An arginine projected from one strand of the target, offering a positive charge to polar partners and a long hydrocarbon stem to nonpolar ones. Around it lay aromatic side chains, other basic residues and a short loop. This site belonged to a plasmid stabilization system protein from Spirochaetales, and the binder was a helical miniprotein of 90 residues.

Target sequence: MAYEVKLLKRSRIDIDEICQYKSQFYPGTVDRFLDKLEKELNSIADNPFICPEYYGNKKYHRLLVQDYLVFYRIFETAKTVRVYRILNGKRDIPAILS

Starting binder sequence: SIYLSPEELQKVKNLAAMLIEAGSSDDSPEFNTDDDAEPLRQLKELLDKSGELRRAFEEGNRMTKNGASKAAVFAKAQEVLELIKKAAQQ

Predicted structure:
């Protein structure tokens, strides 16, 4: 049974910021990012435990999409995955997620 | 007697289970989707009208915050879901 994947408002803002950044580059850059993000989110909807826990705070799992880390939590009884943040892997993640 | 369609009832139940697993009893940042606004209002209304439901829900949150096992939290969540159904039907 697949999990429902929900993007929290902060993660939707993260996506908007990524897309705005990527829109400065050649055509299709934004679309490729969104397509890969969608594909990976569908994969964790099927089995959200395939991605490792984030060592800095183990309630989160982390999924790599291009240069970005998608931080999500799994709620088994509710059968949902909630995406909290989508952050460039070079940012100070512990300061943002603690 | 708060009327909820079958679809609305399921959304309230899913939200309550998520809150219990998260260990949050109120407006947590973890609720921050547009989809959650109405089910959250409906859940709060049910909690205000049913003391049995409110006590069970609060116990579920305490269990998670205190590190109770996944099995214990799951069982409490199931109890809360049944109480939500009961409170929504009167």
């Amino acid at each position: 049974m697949a999990y429902e994947v929900k993007l929290l408002k902060r993660s939707r803002i993260d996506i908007d910021e990524i897309c705005q950044y990527k829109s400065q580059f050649y055509p299709g850059t934004v679309d490729r990012f969104l397509d890969k993000l969608e594909k990976e989110l569908n994969s964790i909807a099927d089995n959200p435990f395939i991605c490792p826990e984030y060592y800095g705070n183990k309630k989160y799992h982390r999924l790599l999409v291009q240069d970005y880390l998608v931080f999500y939590r799994i709620f088994e009884t509710a059968k949902t995955v909630r995406v909290y943040r989508i952050l460039n892997g070079k940012r100070d993640i512990p300061a943002i997620l603690s | 007697s708060i009327y909820l369609s079958p679809e609305e009832l399921q959304k309230v139940k899913n939200l309550a289970a998520m809150l219990i697993e998260a260990g949050s009893s109120d407006d947590s940042p973890e609720f921050n989707t547009d989809d959650d606004a109405e089910p959250l209002r409906q859940l709060k209304e049910l909690l205000d009208k049913s003391g049995e439901l409110r006590r069970a829900f609060e116990e579920g949150n305490r269990m998670t915050k205190n590190g109770a096992s996944k099995a214990a939290v799951f069982a409490k969540a199931q109890e809360v879901l049944e109480l939500i159904k009961k409170a929504a039907q009167q």

The arginine was R82. In the starting design, the binder's first helix lay against it, against F75 and along the target's E76 to A78 loop, while a binder loop and the second helix reached K6, L8, K9 and R12. All structures and binding outcomes described here were computed predictions, and none was measured.

## Lysine at position 32

The first variant changed N to K at position 32, in the binder's loop. The asparagine rested against the target's K9, and their backbones shared a hydrogen bond. Predicted binding was essentially unchanged, so the starting design remained the running best. The lysine lost the packing but kept the hydrogen bond, which suggested that the main chain mattered more here than the asparagine side chain.

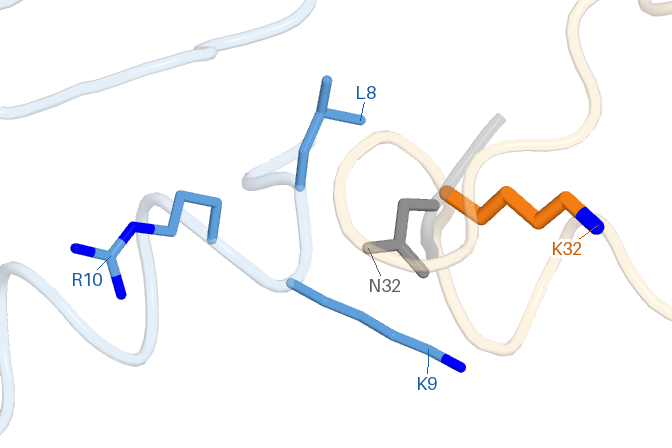
N to K at position 32 near the target's L8, K9 and R10, with the old side chain gray, the new one orange and target residues blue. Only one of the repeated predictions is pictured each time, with dashes for its possible hydrogen bonds; the text follows the consensus of the predictions, so the two can differ.

## Aspartate at position 69

The next replacement was S to D at position 69, a loop residue with no persistent contact with the target. It made no appreciable difference to predicted binding and was not kept. The aspartate also stayed clear of the target, probably too far away for its charge to matter.

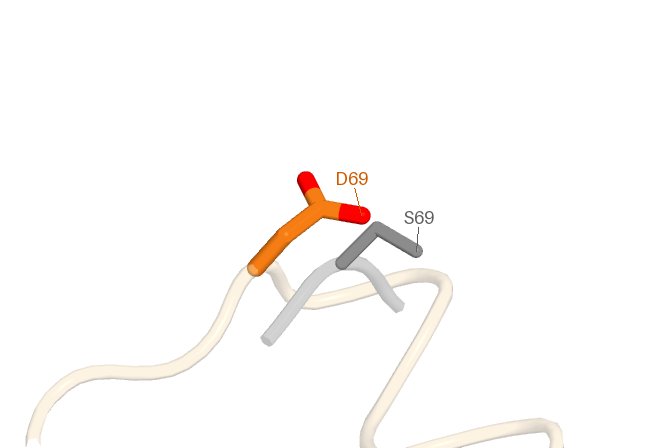
S to D at position 69, with no target residue near enough to show.

## Glutamate at position 18

In the first helix, M to E at position 18 replaced a methionine that lay against the target's F75 and R82. Predicted binding was greatly reduced, and the variant was discarded. No reliable binding arrangement emerged, so there were no new contacts to examine. One possibility was that this design could not make up for losing a flexible, nonpolar side chain beside F75.

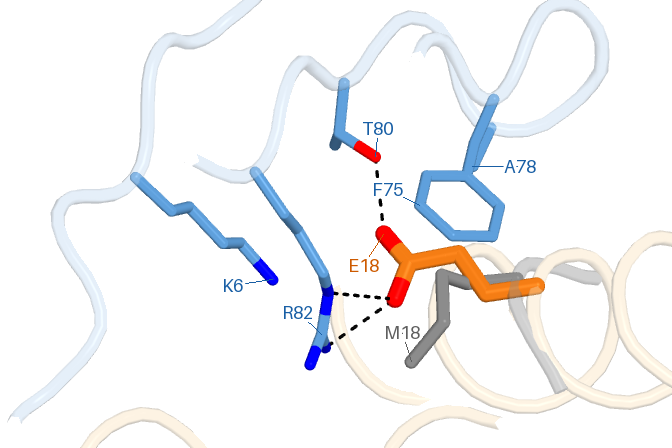
M to E at position 18, with the target's K6, F75, A78, T80 and R82.

## Tryptophan at position 36

D to W at position 36 altered the second helix, where the aspartate formed salt bridges with the target's K6 and R82. This variant was expected to be a much weaker binder and was set aside. It could not be placed on the target with confidence. Tryptophan has no negative charge to offer these basic residues, and the loss of that pairing was the likely cause.

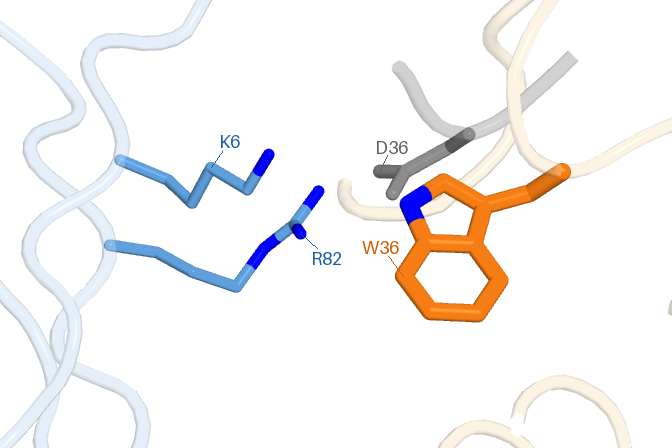
D to W at position 36, with the target's K6 and R82.

## Glutamate at position 77

In the binder's fourth helix, A to E at position 77 replaced an alanine that only grazed the target's T77. Predicted binding was improved, and the variant became the running best.

The glutamate formed a hydrogen bond with the target's T77. The binder's N14 also settled against A78, while its E21 and F74 lost their packing against T77. The longer side chain probably helped by bringing a hydrogen bond acceptor within reach of the target loop.

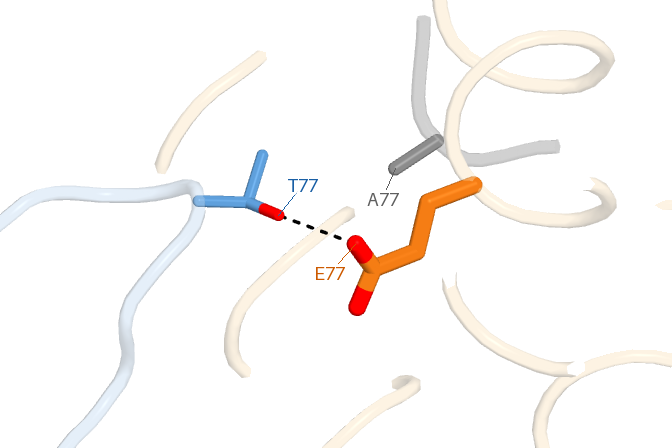
A to E at binder position 77, with the target's T77.

## Tryptophan at position 21

The next variant changed E to W at position 21, in the first helix. This glutamate lay against the target's F75 and made hydrogen bonds with T77 and the backbone of E76 and T77, with a further backbone hydrogen bond involving R73. Predicted binding was sharply reduced, and the glutamate stayed.

The variant had no dependable position on the target. A carboxylate can accept hydrogen bonds from several directions, which suits a loop presenting backbone amides and a hydroxyl. A bulky indole presumably could not take over that role.

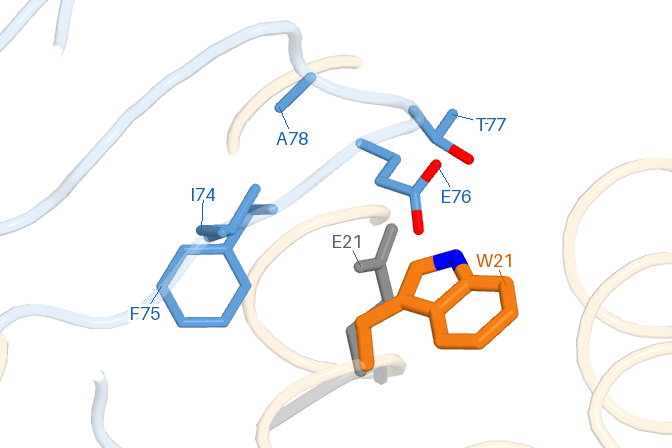
E to W at position 21, overlaid on the earlier complex, with the target's I74, F75, E76, T77 and A78.

## Position 18 revisited

M to E at position 18 was now made in the design carrying E77, where the methionine still lay against the target's F75 and R82. This time the variant was expected to be a stronger binder, and it became the running best.

The glutamate packed against F75, A78 and T80, formed a hydrogen bond with T80 and made a salt bridge with R82. Elsewhere, the binder's E30 paired with R73 and its N32 packed against K9, while its F31 lost a backbone hydrogen bond with R82 and its contact with Y84.

Only the replacement at position 77 separated the two tests of E18. A plausible reading was that E77 steadied the binder enough for E18 to find its polar partners, although the contacts did not prove this.

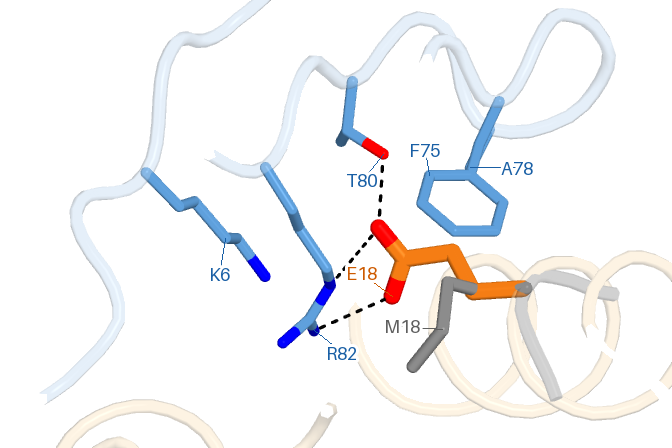
M to E at position 18 in the design carrying E77, with the target's K6, F75, A78, T80 and R82.

## Lysine at position 33

T to K at position 33 replaced a loop threonine that rested against the target's L8. Predicted binding was heavily reduced, and the replacement was dropped. No trustworthy complex was obtained. Threonine is compact, with a methyl group suited to touching leucine, and the lysine may have been too long. Its charge near a basic surface could have added to the cost.

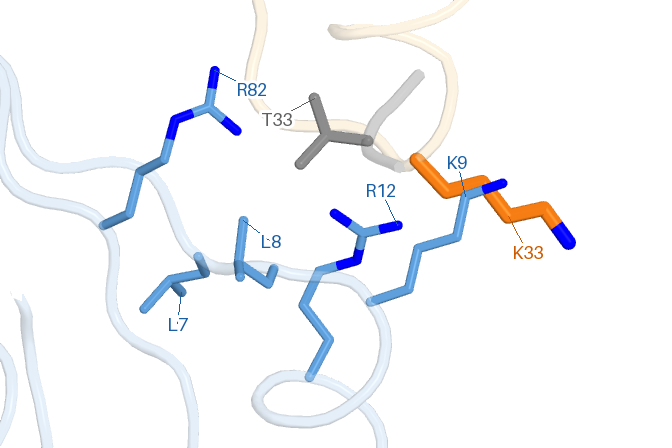
T to K at position 33, overlaid on the earlier complex, with the target's L7, L8, K9, R12 and R82.

## Phenylalanine at position 32

Next came N to F at position 32, where the asparagine packed against the target's K9 and formed a hydrogen bond with it. Predicted binding was improved, and this variant took over as the running best.

The phenylalanine itself only brushed K9 and R82. However, the binder's F31 regained its backbone hydrogen bond with R82 and its packing against Y84, and the backbone hydrogen bond between E21 and R73 returned. The binder's E30 lost its contacts with R73 and Y84. The benefit was probably indirect, through a loop conformation that seated F31 better.

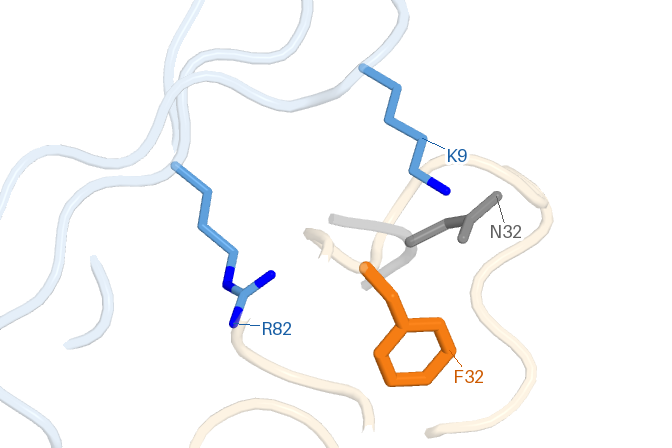
N to F at position 32, with the target's K9 and R82.

## Valine at position 31

F to V at position 31 replaced the neighboring phenylalanine, which lay against the target's F75, R82 and Y84 and shared a backbone hydrogen bond with R82. The variant was expected to be a weaker binder and was not carried forward.

Valine made only glancing contact with L8 and R82, although the binder's E18 gained packing against R82. A small branched side chain apparently could not cover the surface that a ring had spanned.

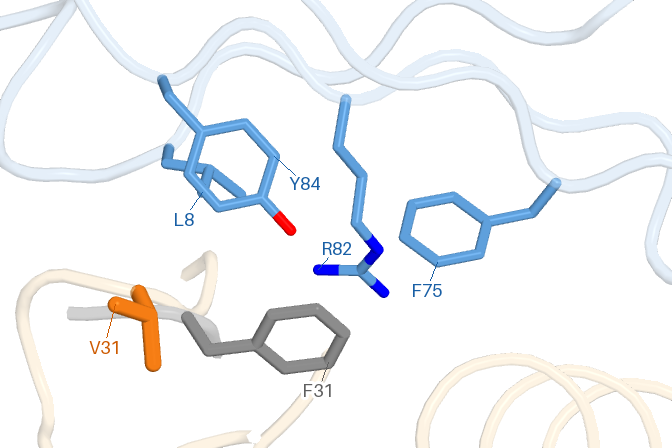
F to V at position 31, with the target's L8, F75, R82 and Y84.

## Tyrosine at position 31

F to Y at position 31 added a hydroxyl to the same ring that touched F75, R82 and Y84. Predicted binding was about the same, and the running best kept its phenylalanine.

The tyrosine still met Y84 but otherwise packed against L8 and R10. The backbone of the binder's E30 formed hydrogen bonds with those of K9 and R10, and E18 packed against R82. The new contacts seemed to offset the lost ones, suggesting that either aromatic ring could serve here.

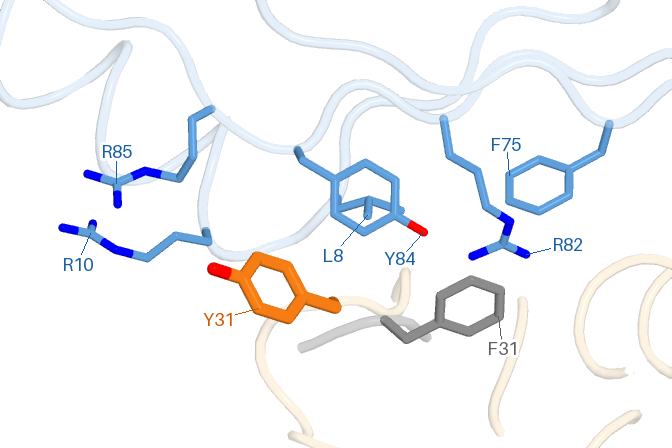
F to Y at position 31, with the target's L8, R10, F75, R82, Y84 and R85.

## Tyrosine at position 74

In the fourth helix, F to Y at position 74 modified a ring that by now barely reached the target's T77. Predicted binding was effectively unchanged, and the replacement was not retained. The tyrosine's contact was equally faint, and its hydroxyl apparently found no useful partner.

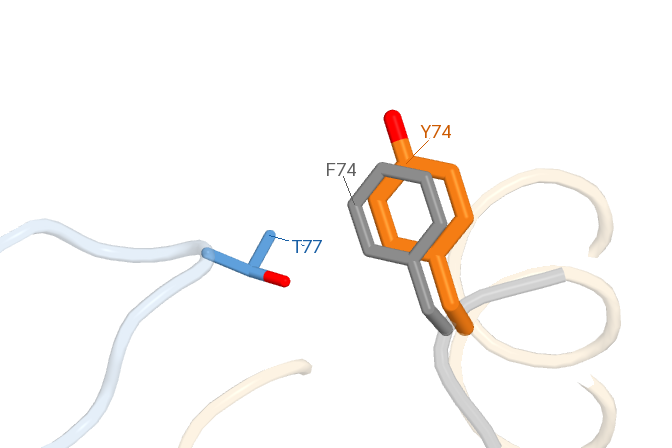
F to Y at position 74, with the target's T77.

## Valine at position 24

S to V at position 24 changed a loop serine that had no lasting contact with the target. The variant was expected to bind about as well as the running best, which stayed in place. Valine made no lasting contact either, so its nonpolar surface probably had nothing on the target to bury itself against.

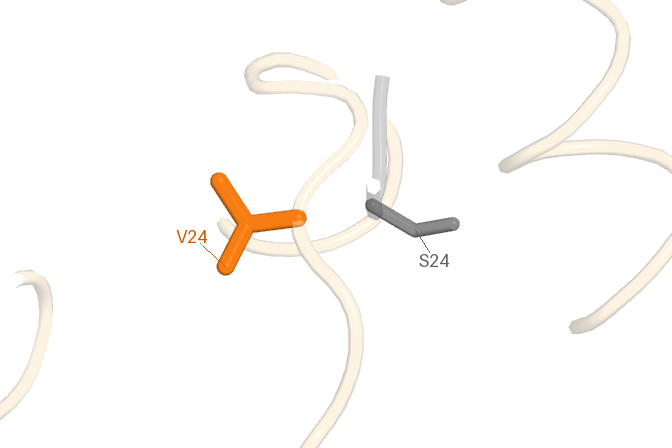
S to V at position 24, with no target residue near enough to show.

## Phenylalanine at position 33

T to F at position 33 put an aromatic ring in place of the threonine beside the target's L8. Predicted binding was greatly reduced, and the threonine was kept.

The ring found no stable contact. The binder also lost the salt bridge from D36 to K6 and the backbone hydrogen bond between E21 and R73. Since an uncharged residue fared badly as lysine had, size or shape seemed a better explanation than charge alone.

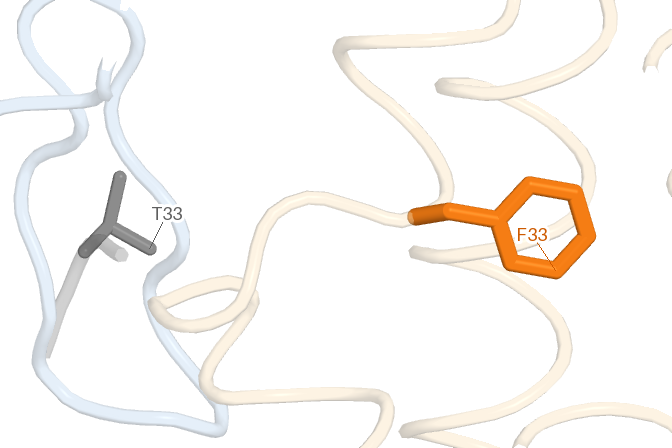
T to F at position 33, with the old binder overlaid on the new complex and no target residue near enough to show.

## Alanine at position 36

D to A at position 36 removed the carboxylate that bridged the target's K6 and R82. The result was expected to be a far weaker binder and was discarded.

Alanine made no steady contact, the binder shifted on the target, and its F31 came away from Y84. With both a small and a large neutral residue faring poorly, the missing salt bridges were the likeliest common cause.

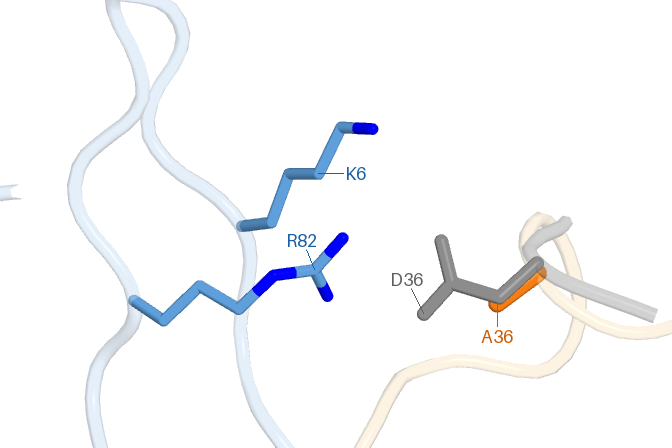
D to A at position 36, with the target's K6 and R82.

## Tryptophan at position 33

T to W at position 33 again replaced the threonine resting on the target's L8. Predicted binding was reduced by a wide margin, leaving the running best as it was.

The tryptophan packed against K9 instead, and the binder's D34 gained a salt bridge with R12. Meanwhile F31 lost its packing against F75 and its backbone hydrogen bond with R82. Like the other large residues tried here, tryptophan probably disturbed the fit of the surrounding loop.

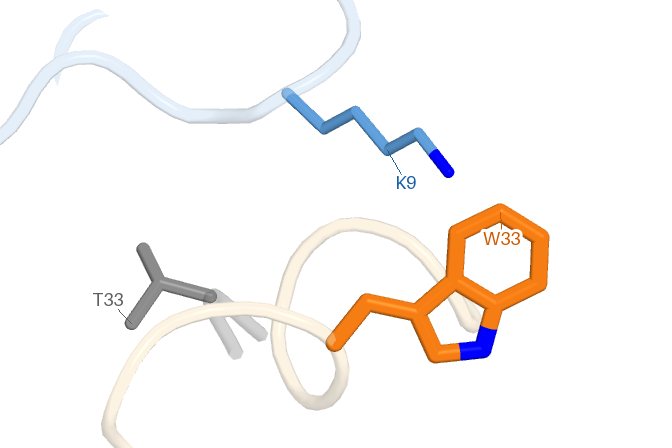
T to W at position 33, with the old binder overlaid on the new complex and the target's K9 shown.

## Aspartate at position 30

E to D at position 30 shortened a loop side chain that lay against the target's R10. Predicted binding was little changed, and the replacement was not adopted. The aspartate only skimmed L8 and K9, which suggested that the packing against R10 contributed little.

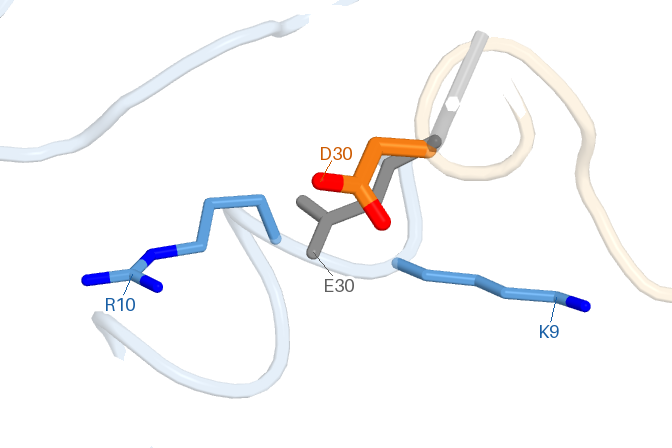
E to D at position 30, with the target's K9 and R10.

## The resulting design

The best design overall carried A to E at position 77, M to E at position 18 and N to F at position 32. Its interface was modelled with confidence, and it was expected to be a much stronger binder than the starting design.

Final binder sequence: SIYLSPEELQKVKNLAAELIEAGSSDDSPEFFTDDDAEPLRQLKELLDKSGELRRAFEEGNRMTKNGASKAAVFAKEQEVLELIKKAAQQ

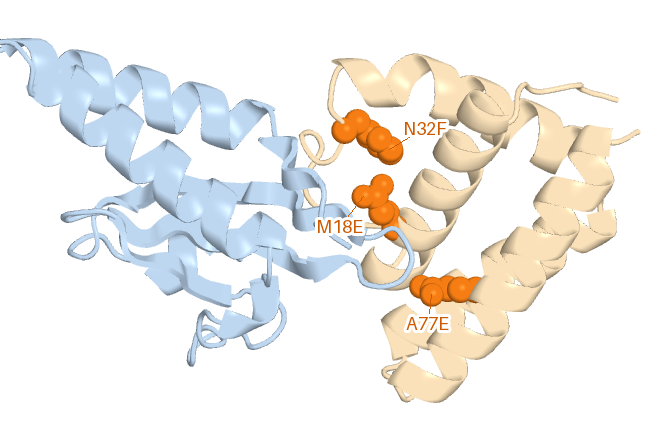
The final complex, with the target pale blue, the binder pale orange and the side chains that differ from the start as orange spheres.

## What the target preferred

The predictions favored acidic side chains placed against specific partners: D36 at the target's K6 and R82, E21 along the backbone of E76 and T77, and binder E77 at the target's T77. Glutamate at position 18 suited T80 and R82, but was favored only once E77 was present.

In the binder's loop, they favored an aromatic ring at position 31 against the target's Y84, phenylalanine at position 32, and the compact threonine at position 33 against L8. The replacements tried at positions 24, 30, 69 and 74 made little difference. The changes to avoid, by these predictions, were removing the carboxylate at position 36, putting a bulky ring at position 21, shrinking the side chain at position 31 and enlarging the one at position 33.